Interviewer: The target is a DUF4240 domain-containing protein, possibly just one domain of it, and the binder is a 79-residue miniprotein.

Target: MAAVADAYRVLMREIEFRRFSTEPRRPDERETWLEFLIDGVSFLDLVREAELPDALAEQKERSEEFPTEPAPLLAGDYANSTHLSAGHLLGEAPDRVPHGAEDDEYLLLGCACGIEECWALVAKIEADEDTVTWSDLRNTYRDWNYDSMGVLTFSRQEYERSLRAAFGS

Starting design: GTIRRGDEIIIYKEYKVPDHGRSKEEMEEVFDAAVKMALIDAEAALRGEAEVISTRAEVEELPNGRYLLNIEFRFKERQ

Predicted structure:
Amino acid sequence: MAAVADAYRVLMREIEFRRFSTEPRRPDERETWLEFLIDGVSFLDLVREAELPDALAEQKERSEEFPTEPAPLLAGDYANSTHLSAGHLLGEAPDRVPHGAEDDEYLLLGCACGIEECWALVAKIEADEDTVTWSDLRNTYRDWNYDSMGVLTFSRQEYERSLRAAFGS
Amino acid sequence: GTIRRGDEIIIYKEYKVPDHGRSKEEMEEVFDAAVKMALIDAEAALRGEAEVISTRAEVEELPNGRYLLNIEFRFKERQ
Repeated sequence: MAAVADAYRVLMREIEFRRFSTEPRRPDERETWLEFLIDGVSFLDLVREAELPDALAEQKERSEEFPTEPAPLLAGDYANSTHLSAGHLLGEAPDRVPHGAEDDEYLLLGCACGIEECWALVAKIEADEDTVTWSDLRNTYRDWNYDSMGVLTFSRQEYERSLRAAFGS
Repeated sequence: GTIRRGDEIIIYKEYKVPDHGRSKEEMEEVFDAAVKMALIDAEAALRGEAEVISTRAEVEELPNGRYLLNIEFRFKERQ
């Protein structure tokens, strides 16, 4: 009986939102970004690890097709996102829906090139009384496998506390 | 970068964009989206205190399936 109950227990993860900005030399040089730490590990690093098998296979295929050209390894080719609202991160409505994403998918990481329409890492975000979940992680321009990431489940209270701390006042 | 000249504000953005296997036609869609996104970001940085009066975008092909996208926005401060 206890073993069956343990088999259905949802593993809660800890999340921290960290907001960074650079000191501007000029007004347009201020950069603000939002980093996600999942159990103390950068979400971007977790995504890179999850994508690595598919990215290596792609790199190998391109190298074999074009042996005289360096083939890039594209795992983790994202930047931490900017301009994400608390409402977006609580799954209330996406701030915007980049090309290749569905209207119920939430951007978490934009392309390292700076253009989210190039590609993005998206997820479904749902919040109820007690939890917030990130599920169905997906790259908007690849059919890469994210099964190793599973469903990320957070305490809603902890999630909101971290959001308040990151968005300040 | 940003340059202020009288009541005009000029904002420059530069992106180095991989094609990720896209055709040139598909890349034009990415560039169009980048210009729209960059304008939204520029307007937010100016807190709605200026109105865009021109937009220019130039694309240069680079080796290895990459592009250099340069965007220039000119704004005039609102009265």

How does the binder sit?

Designer: All the structures and binding effects here are computed, so they may not hold in reality. The binder's second strand and first helix meet a target loop running from Cys113 to Trp119. Binder Tyr15, Val17, Ala34 and Met37 surround target Ile115, while Pro18 and Val30 touch target Cys118. In a binder loop, His20 and Arg22 lie against target Cys118 and Tyr141, and Arg22 hydrogen-bonds to the backbone of Glu117 and Cys118. Elsewhere, binder Thr2 meets target Arg26 and Asp28.

Interviewer: What does Asp41→Gln do in the binder's first helix?

Designer: It is predicted to be harmless, with no gain. Neither the acid nor the neutral amide holds a steady target contact. Binder His20 picks up target Leu74, while hydrogen bonds to target Arg26 and Glu117 drop out. The start remains the working design.

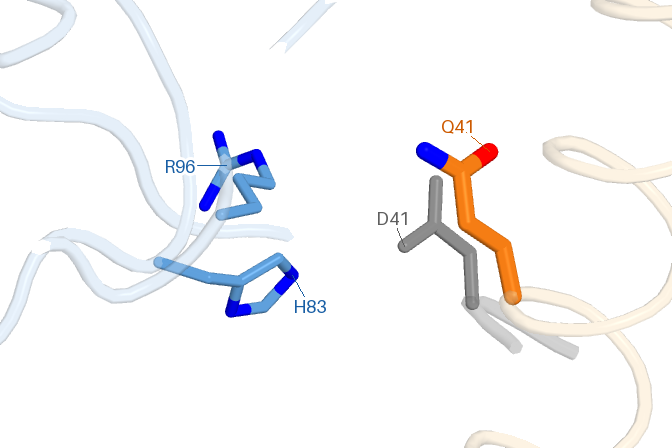
Asp41→Gln near target His83 and Arg96, with the old side chain gray, the new one orange and target residues blue. These views use one predicted model apiece and draw its polar contacts as dashes; a bond that most other predictions lack is treated as absent in the text.

Interviewer: What about Val17→Ala with Val30→Phe?

Designer: That mutant ranks lower and is set aside. Strand residue Val17 rests on target Ile115 and helix residue Val30 on Cys118, but the mutant cannot be placed reliably. Alanine may leave a gap, or phenylalanine may crowd the loop.

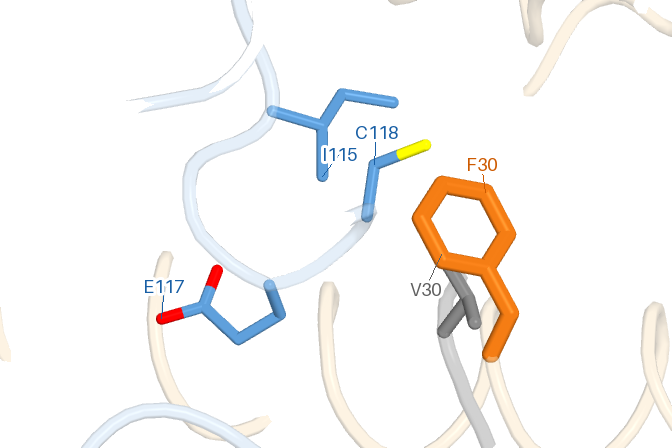
Val30→Phe with target Ile115, Glu117 and Cys118.

Interviewer: And Arg22→Gly with Glu26→Val?

Designer: The pair is predicted to weaken binding, so it is dropped. Helix residue Glu26 only grazes target Tyr141, whereas Arg22 lies against it and hydrogen-bonds to the target backbone. Glycine has no side chain for either job. That is a plausible cause, though the mutant's placement is uncertain and valine could contribute.

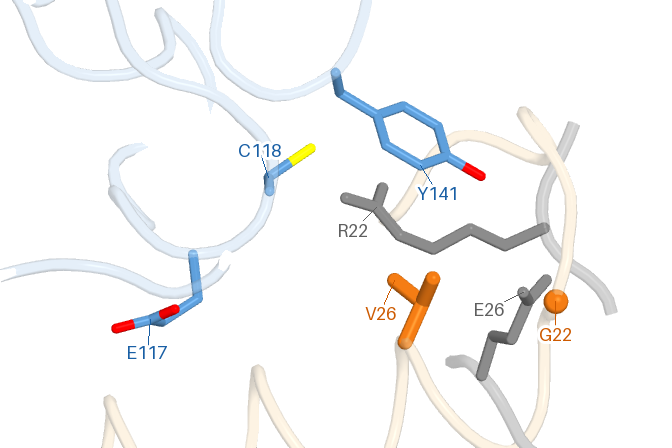
Arg22→Gly and Glu26→Val laid onto the earlier design's pose, with target Glu117, Cys118 and Tyr141.

Interviewer: Suppose Arg22→Glu comes with Tyr15→His?

Designer: This underperforms in silico and is not kept. No dependable binding mode emerges. Histidine offers less surface than tyrosine to cover target Gly114 and Ile115, and glutamate cannot donate arginine's hydrogen bonds. Either could explain it.

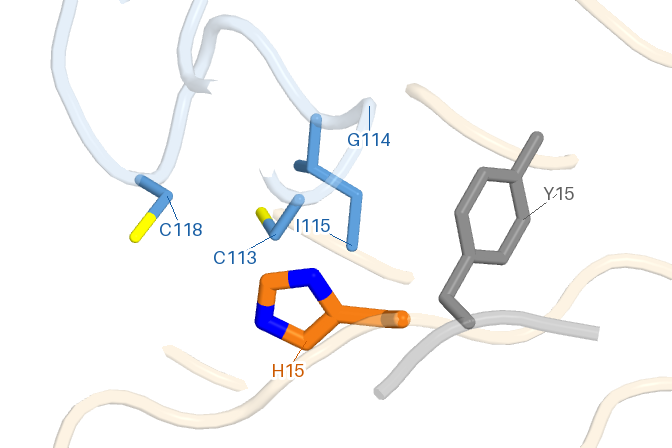
Tyr15→His laid onto the earlier design's pose, with target Cys113, Gly114, Ile115 and Cys118.

Interviewer: How does Gly65→Arg fare?

Designer: It is predicted to strengthen binding, and the mutant becomes the working design. This loop glycine has no steady target contact, and arginine lands near target Arg62, a like charge, which hardly explains a gain. Elsewhere, binder His20 gains target Leu74 and Met37 gains Arg96, while Pro18 loses Cys118 and the hydrogen bonds to Arg26 and Glu117 disappear. The benefit may be indirect.

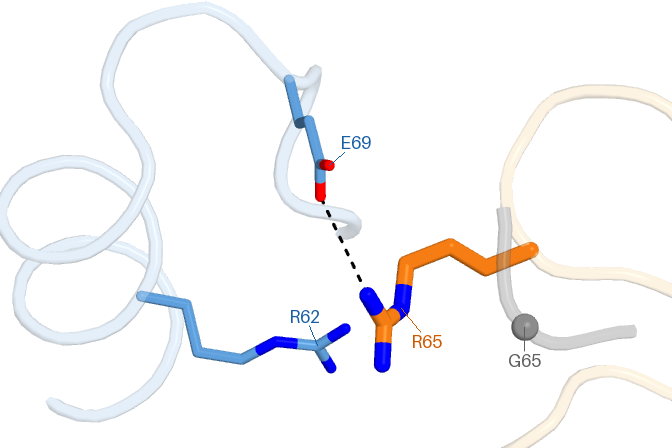
Gly65→Arg with target Arg62 and Glu69.

Interviewer: What happens with Val17→Tyr and Leu69→Val?

Designer: The mutant ranks far lower and is discarded. Both strand residues lightly touch target Ile115, and Val17 also skims Cys113 and Cys118. The new complex is too uncertain to read. Tyrosine may be too bulky there, or the shorter valine may loosen the binder's core.

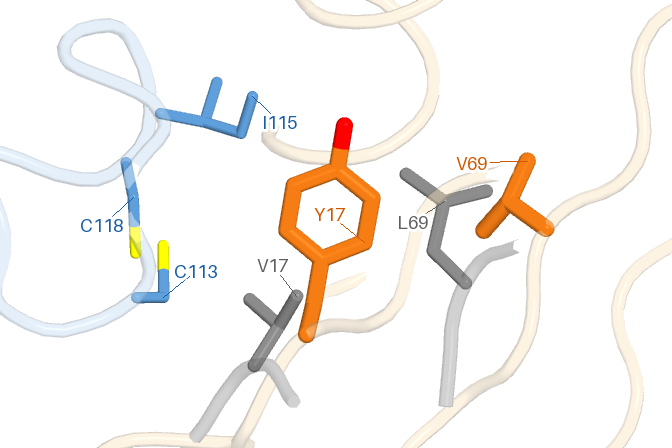
Val17→Tyr and Leu69→Val with target Cys113, Ile115 and Cys118.

Interviewer: And Asp19→Asn with Gly21→Pro?

Designer: They are predicted to be very harmful, leaving the working design unchanged. Both loop residues only brush target Arg62, and the mutant has no trustworthy placement. Asparagine removes a negative charge near that arginine, while proline restricts the backbone between binder His20 and Arg22 and might displace both.

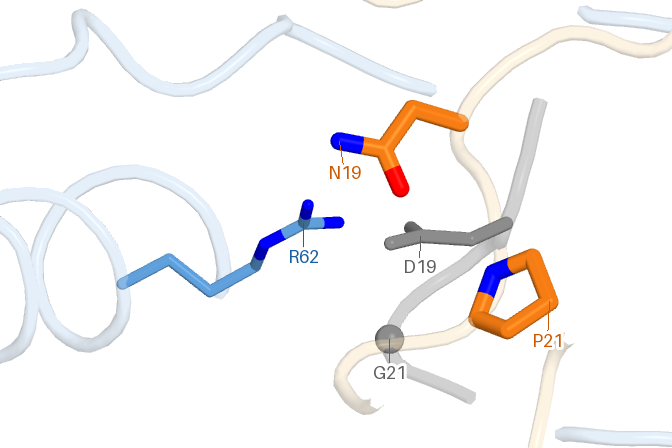
Asp19→Asn and Gly21→Pro with target Arg62.

Interviewer: What does Ala45→Arg do in the first helix?

Designer: It ranks about level, so it is not adopted. Alanine just reaches target Asp28, while the longer arginine hydrogen-bonds to the backbone of Asp28 and Glu29 and leans on Glu29. A positive side chain looks suited to this acidic patch, yet the added contacts bring no clear gain.

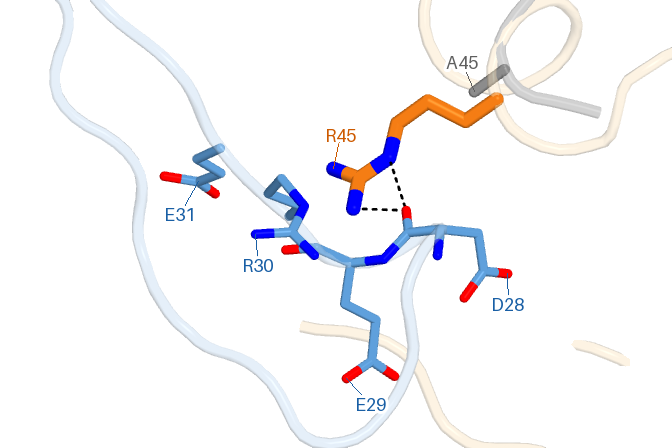
Ala45→Arg with target Asp28, Glu29, Arg30 and Glu31.

Interviewer: How about Glu26→Phe?

Designer: Predicted binding weakens sharply, and glutamate stays. Its contact with target Tyr141 is marginal, yet the mutant has no reliable position on the target. The contacts don't explain so large a loss, though a bulky ring could disturb the nearby binder loop.

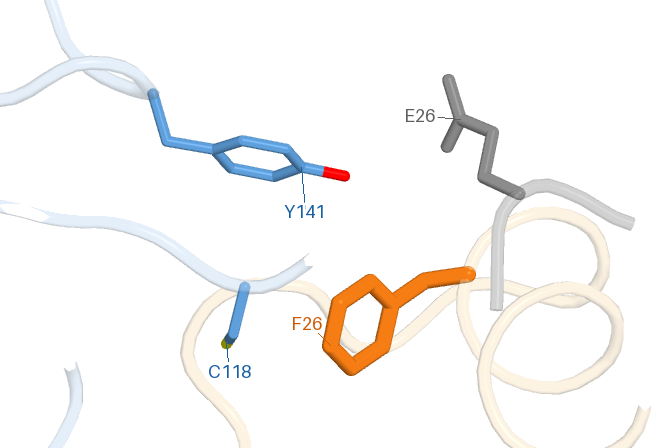
Glu26→Phe with target Cys118 and Tyr141.

Interviewer: What if Ala45→Arg is paired with Ala42→Asp?

Designer: This mutant outperforms the working design in silico and replaces it. Arg45 hydrogen-bonds to the backbone of target Asp28, and binder Val17 gains contact with Cys113. Position 42 has no steady target contact before or after. Since Arg45 alone changes little, Asp42 seems to matter in its company, perhaps by steadying the arginine from one helical turn away.

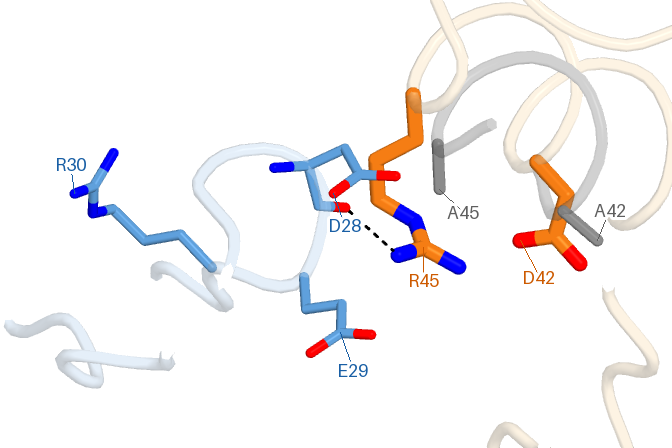
Ala45→Arg and Ala42→Asp with target Asp28, Glu29 and Arg30.

Interviewer: And Arg4→Asp with Arg22→Ile?

Designer: Together they are predicted to be harmful, and neither is kept. In the first strand, Arg4 forms salt bridges with target Asp28 and Glu29 despite lying against Arg26. Aspartate trades those for a bridge to Arg26. Ile22 still touches target Cys118 and Tyr141 but cannot make arginine's hydrogen bond to the Cys118 backbone. Binder Val17 also loses Cys113, and His20 loses Tyr141. Either substitution could be responsible.

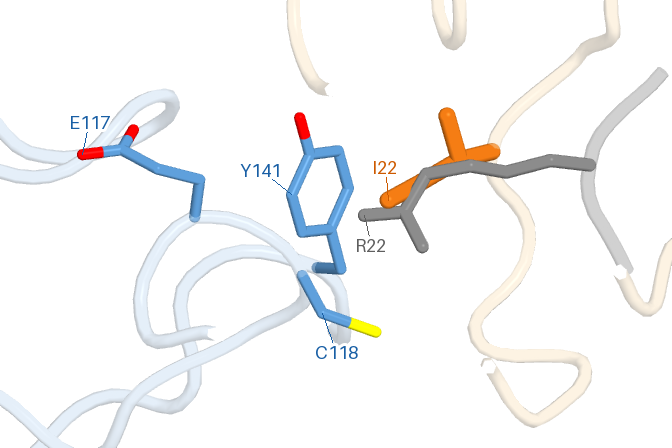
Arg22→Ile with target Glu117, Cys118 and Tyr141.

Interviewer: What comes of Leu46→Gly?

Designer: It ranks lower, so leucine stays. A faint contact with target Asp28 goes, as does a salt bridge that binder Asp41 now makes with target Arg96. Val17 gains target Cys118 and Arg45 gains His83, evidently without compensating. Glycine tends to destabilize helices, which may be the real cost.

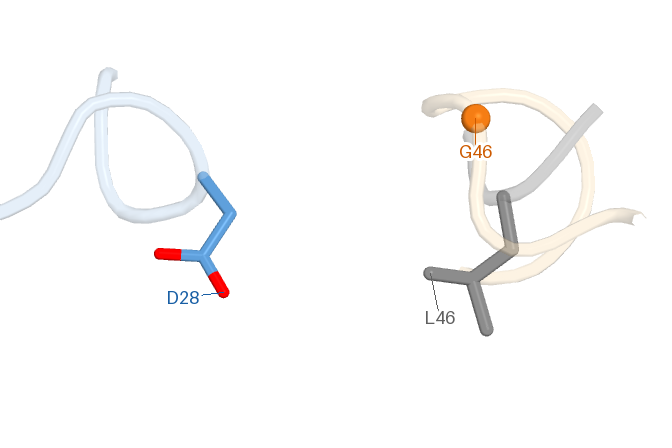
Leu46→Gly with target Asp28.

Interviewer: How does Asp41→Gln do alongside Asn70→Ser?

Designer: The pair is predicted to be helpful and enters the working design. Gln41 gives up the salt bridge and only skims target Arg96, while position 70, in the fourth strand, has no steady target contact either way. Binder Arg45 gains a salt bridge with target Glu31, Ala33 meets His99, and Val17 reaches Cys118, suggesting a subtly improved fit. Gln41 alone makes no difference in the starting design, but the background has changed, so neither substitution can take the credit.

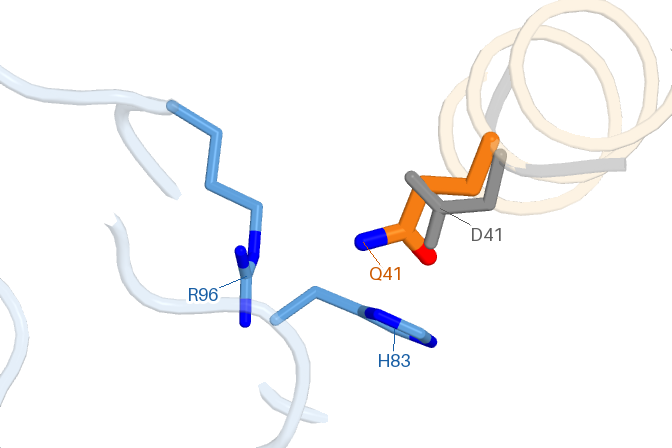
Asp41→Gln with target His83 and Arg96.

Interviewer: What about Arg4→Trp with Ala33→Leu?

Designer: The prediction is weaker binding, and both are left out. Tryptophan still lies against target Arg26 but cannot form the salt bridges to Asp28 and Glu29. In the helix, Leu33 keeps alanine's contacts with target His99 and Glu117. Binder His20 gains a hydrogen bond to Asp77, but Val17 loses Cys118, Val30 loses Glu117 and Met37 loses Arg96. Lost charge pairing or a helix nudged outward could account for the drop.

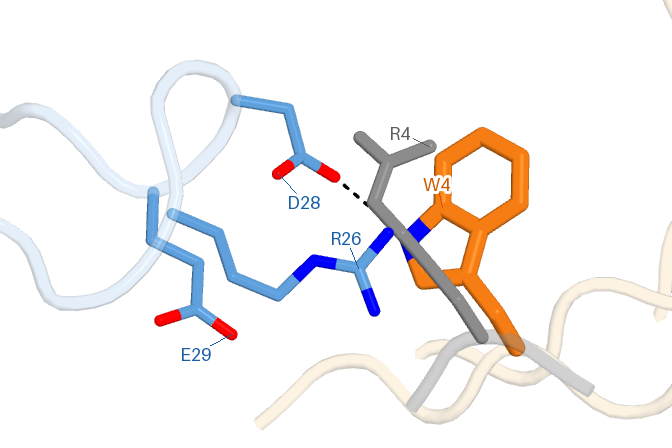
Arg4→Trp with target Arg26, Asp28 and Glu29.

Interviewer: And Lys16→Arg with Glu51→Arg?

Designer: The ranking hardly moves, and the working design stands. Either positive residue at strand position 16 only grazes target Cys113. Position 51, in the third strand, has no steady target contact, which may be why it tolerates a charge reversal.

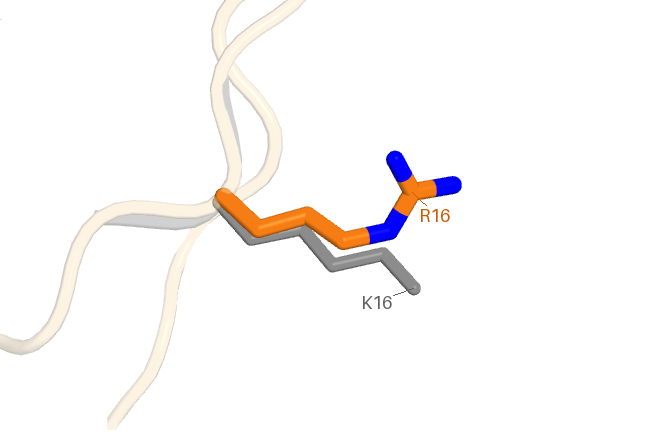
Lys16→Arg, with no target residue close enough to be drawn.

Interviewer: What do Ala34→Leu and Arg45→Glu do?

Designer: They underperform by a wide margin in silico and are rejected. The mutant's binding mode is unresolved. Ala34 sits against target Ile115, where leucine may not fit. Glutamate at 45 cannot reproduce arginine's hydrogen bond to the Asp28 backbone, and would be expected to repel its salt-bridge partner, Glu31. The two effects cannot be separated.

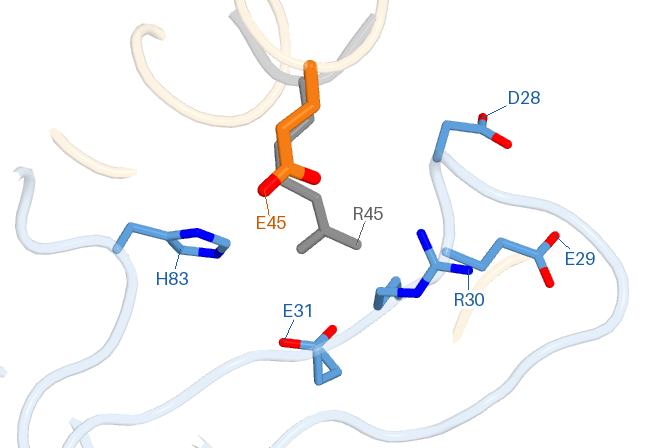
Arg45→Glu laid onto the earlier design's pose, with target Asp28, Glu29, Arg30, Glu31 and His83.

Interviewer: Suppose Lys16→Arg comes with Ala44→Lys?

Designer: That is predicted to be neutral and is not carried forward. Arg16 again just brushes target Cys113. Helix residue Ala44 has no steady target contact, and lysine reaches only the edge of target Asp95, apparently too loosely for the opposite charges to help.

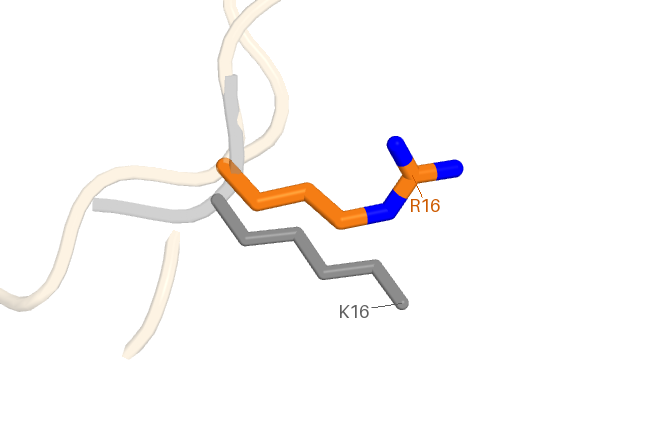
Lys16→Arg, shown without target residues because none is near enough.

Interviewer: And Ala44→Lys with Glu51→Arg?

Designer: This mutant ranks alongside the working design, which stays. Lys44 makes the same glancing contact with target Asp95, and position 51 still has no steady partner. Extra positive charge at these margins seems to accomplish little.

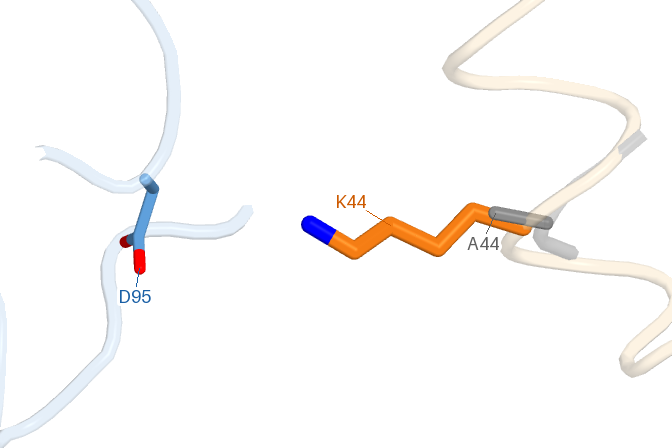
Ala44→Lys with target Asp95.

Interviewer: Which design comes out best overall?

Designer: The one carrying Asp41→Gln, Ala42→Asp, Ala45→Arg, Gly65→Arg and Asn70→Ser. It ranks far higher than the start, and its interface is predicted with confidence. In that model, binder Arg65 forms a salt bridge with target Glu69 while staying near Arg62, and His20 makes a backbone hydrogen bond to target Arg142.

Final design: GTIRRGDEIIIYKEYKVPDHGRSKEEMEEVFDAAVKMALIQDEARLRGEAEVISTRAEVEELPNRRYLLSIEFRFKERQ

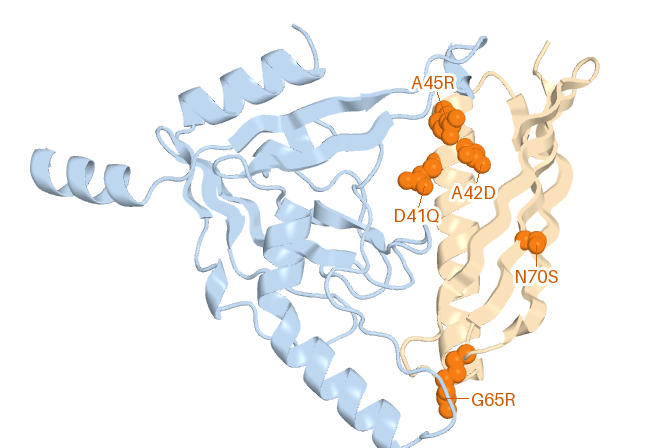
The whole final complex, with the target pale blue, the binder pale orange and side chains that differ from the start as orange spheres.

Interviewer: So what does this target want from a binder?

Designer: The predictions favor a close fit around the target's Cys113 to Trp119 loop. Binder Tyr15 supplies a broad ring, Val17 and Pro18 compact nonpolar surfaces, and Val30, Ala33, Ala34 and Met37 a largely nonpolar helix face. His20 and Arg22 cover target Cys118 and Tyr141, with arginine also donating a backbone hydrogen bond. Around that center, the predictions favor arginines at binder positions 4 and 45 facing target Asp28, Glu29 and Glu31, with Asp42 accompanying Arg45, and another at 65 near target Glu69.

They disfavor replacing Arg4, Arg22 or Arg45, adding bulk at 17, 30, 33 or 34, and altering the loop at 19 and 21, although all of that evidence comes from paired substitutions. The clearest single things to avoid are phenylalanine at 26 and glycine at 46, both at positions that hardly touch the target.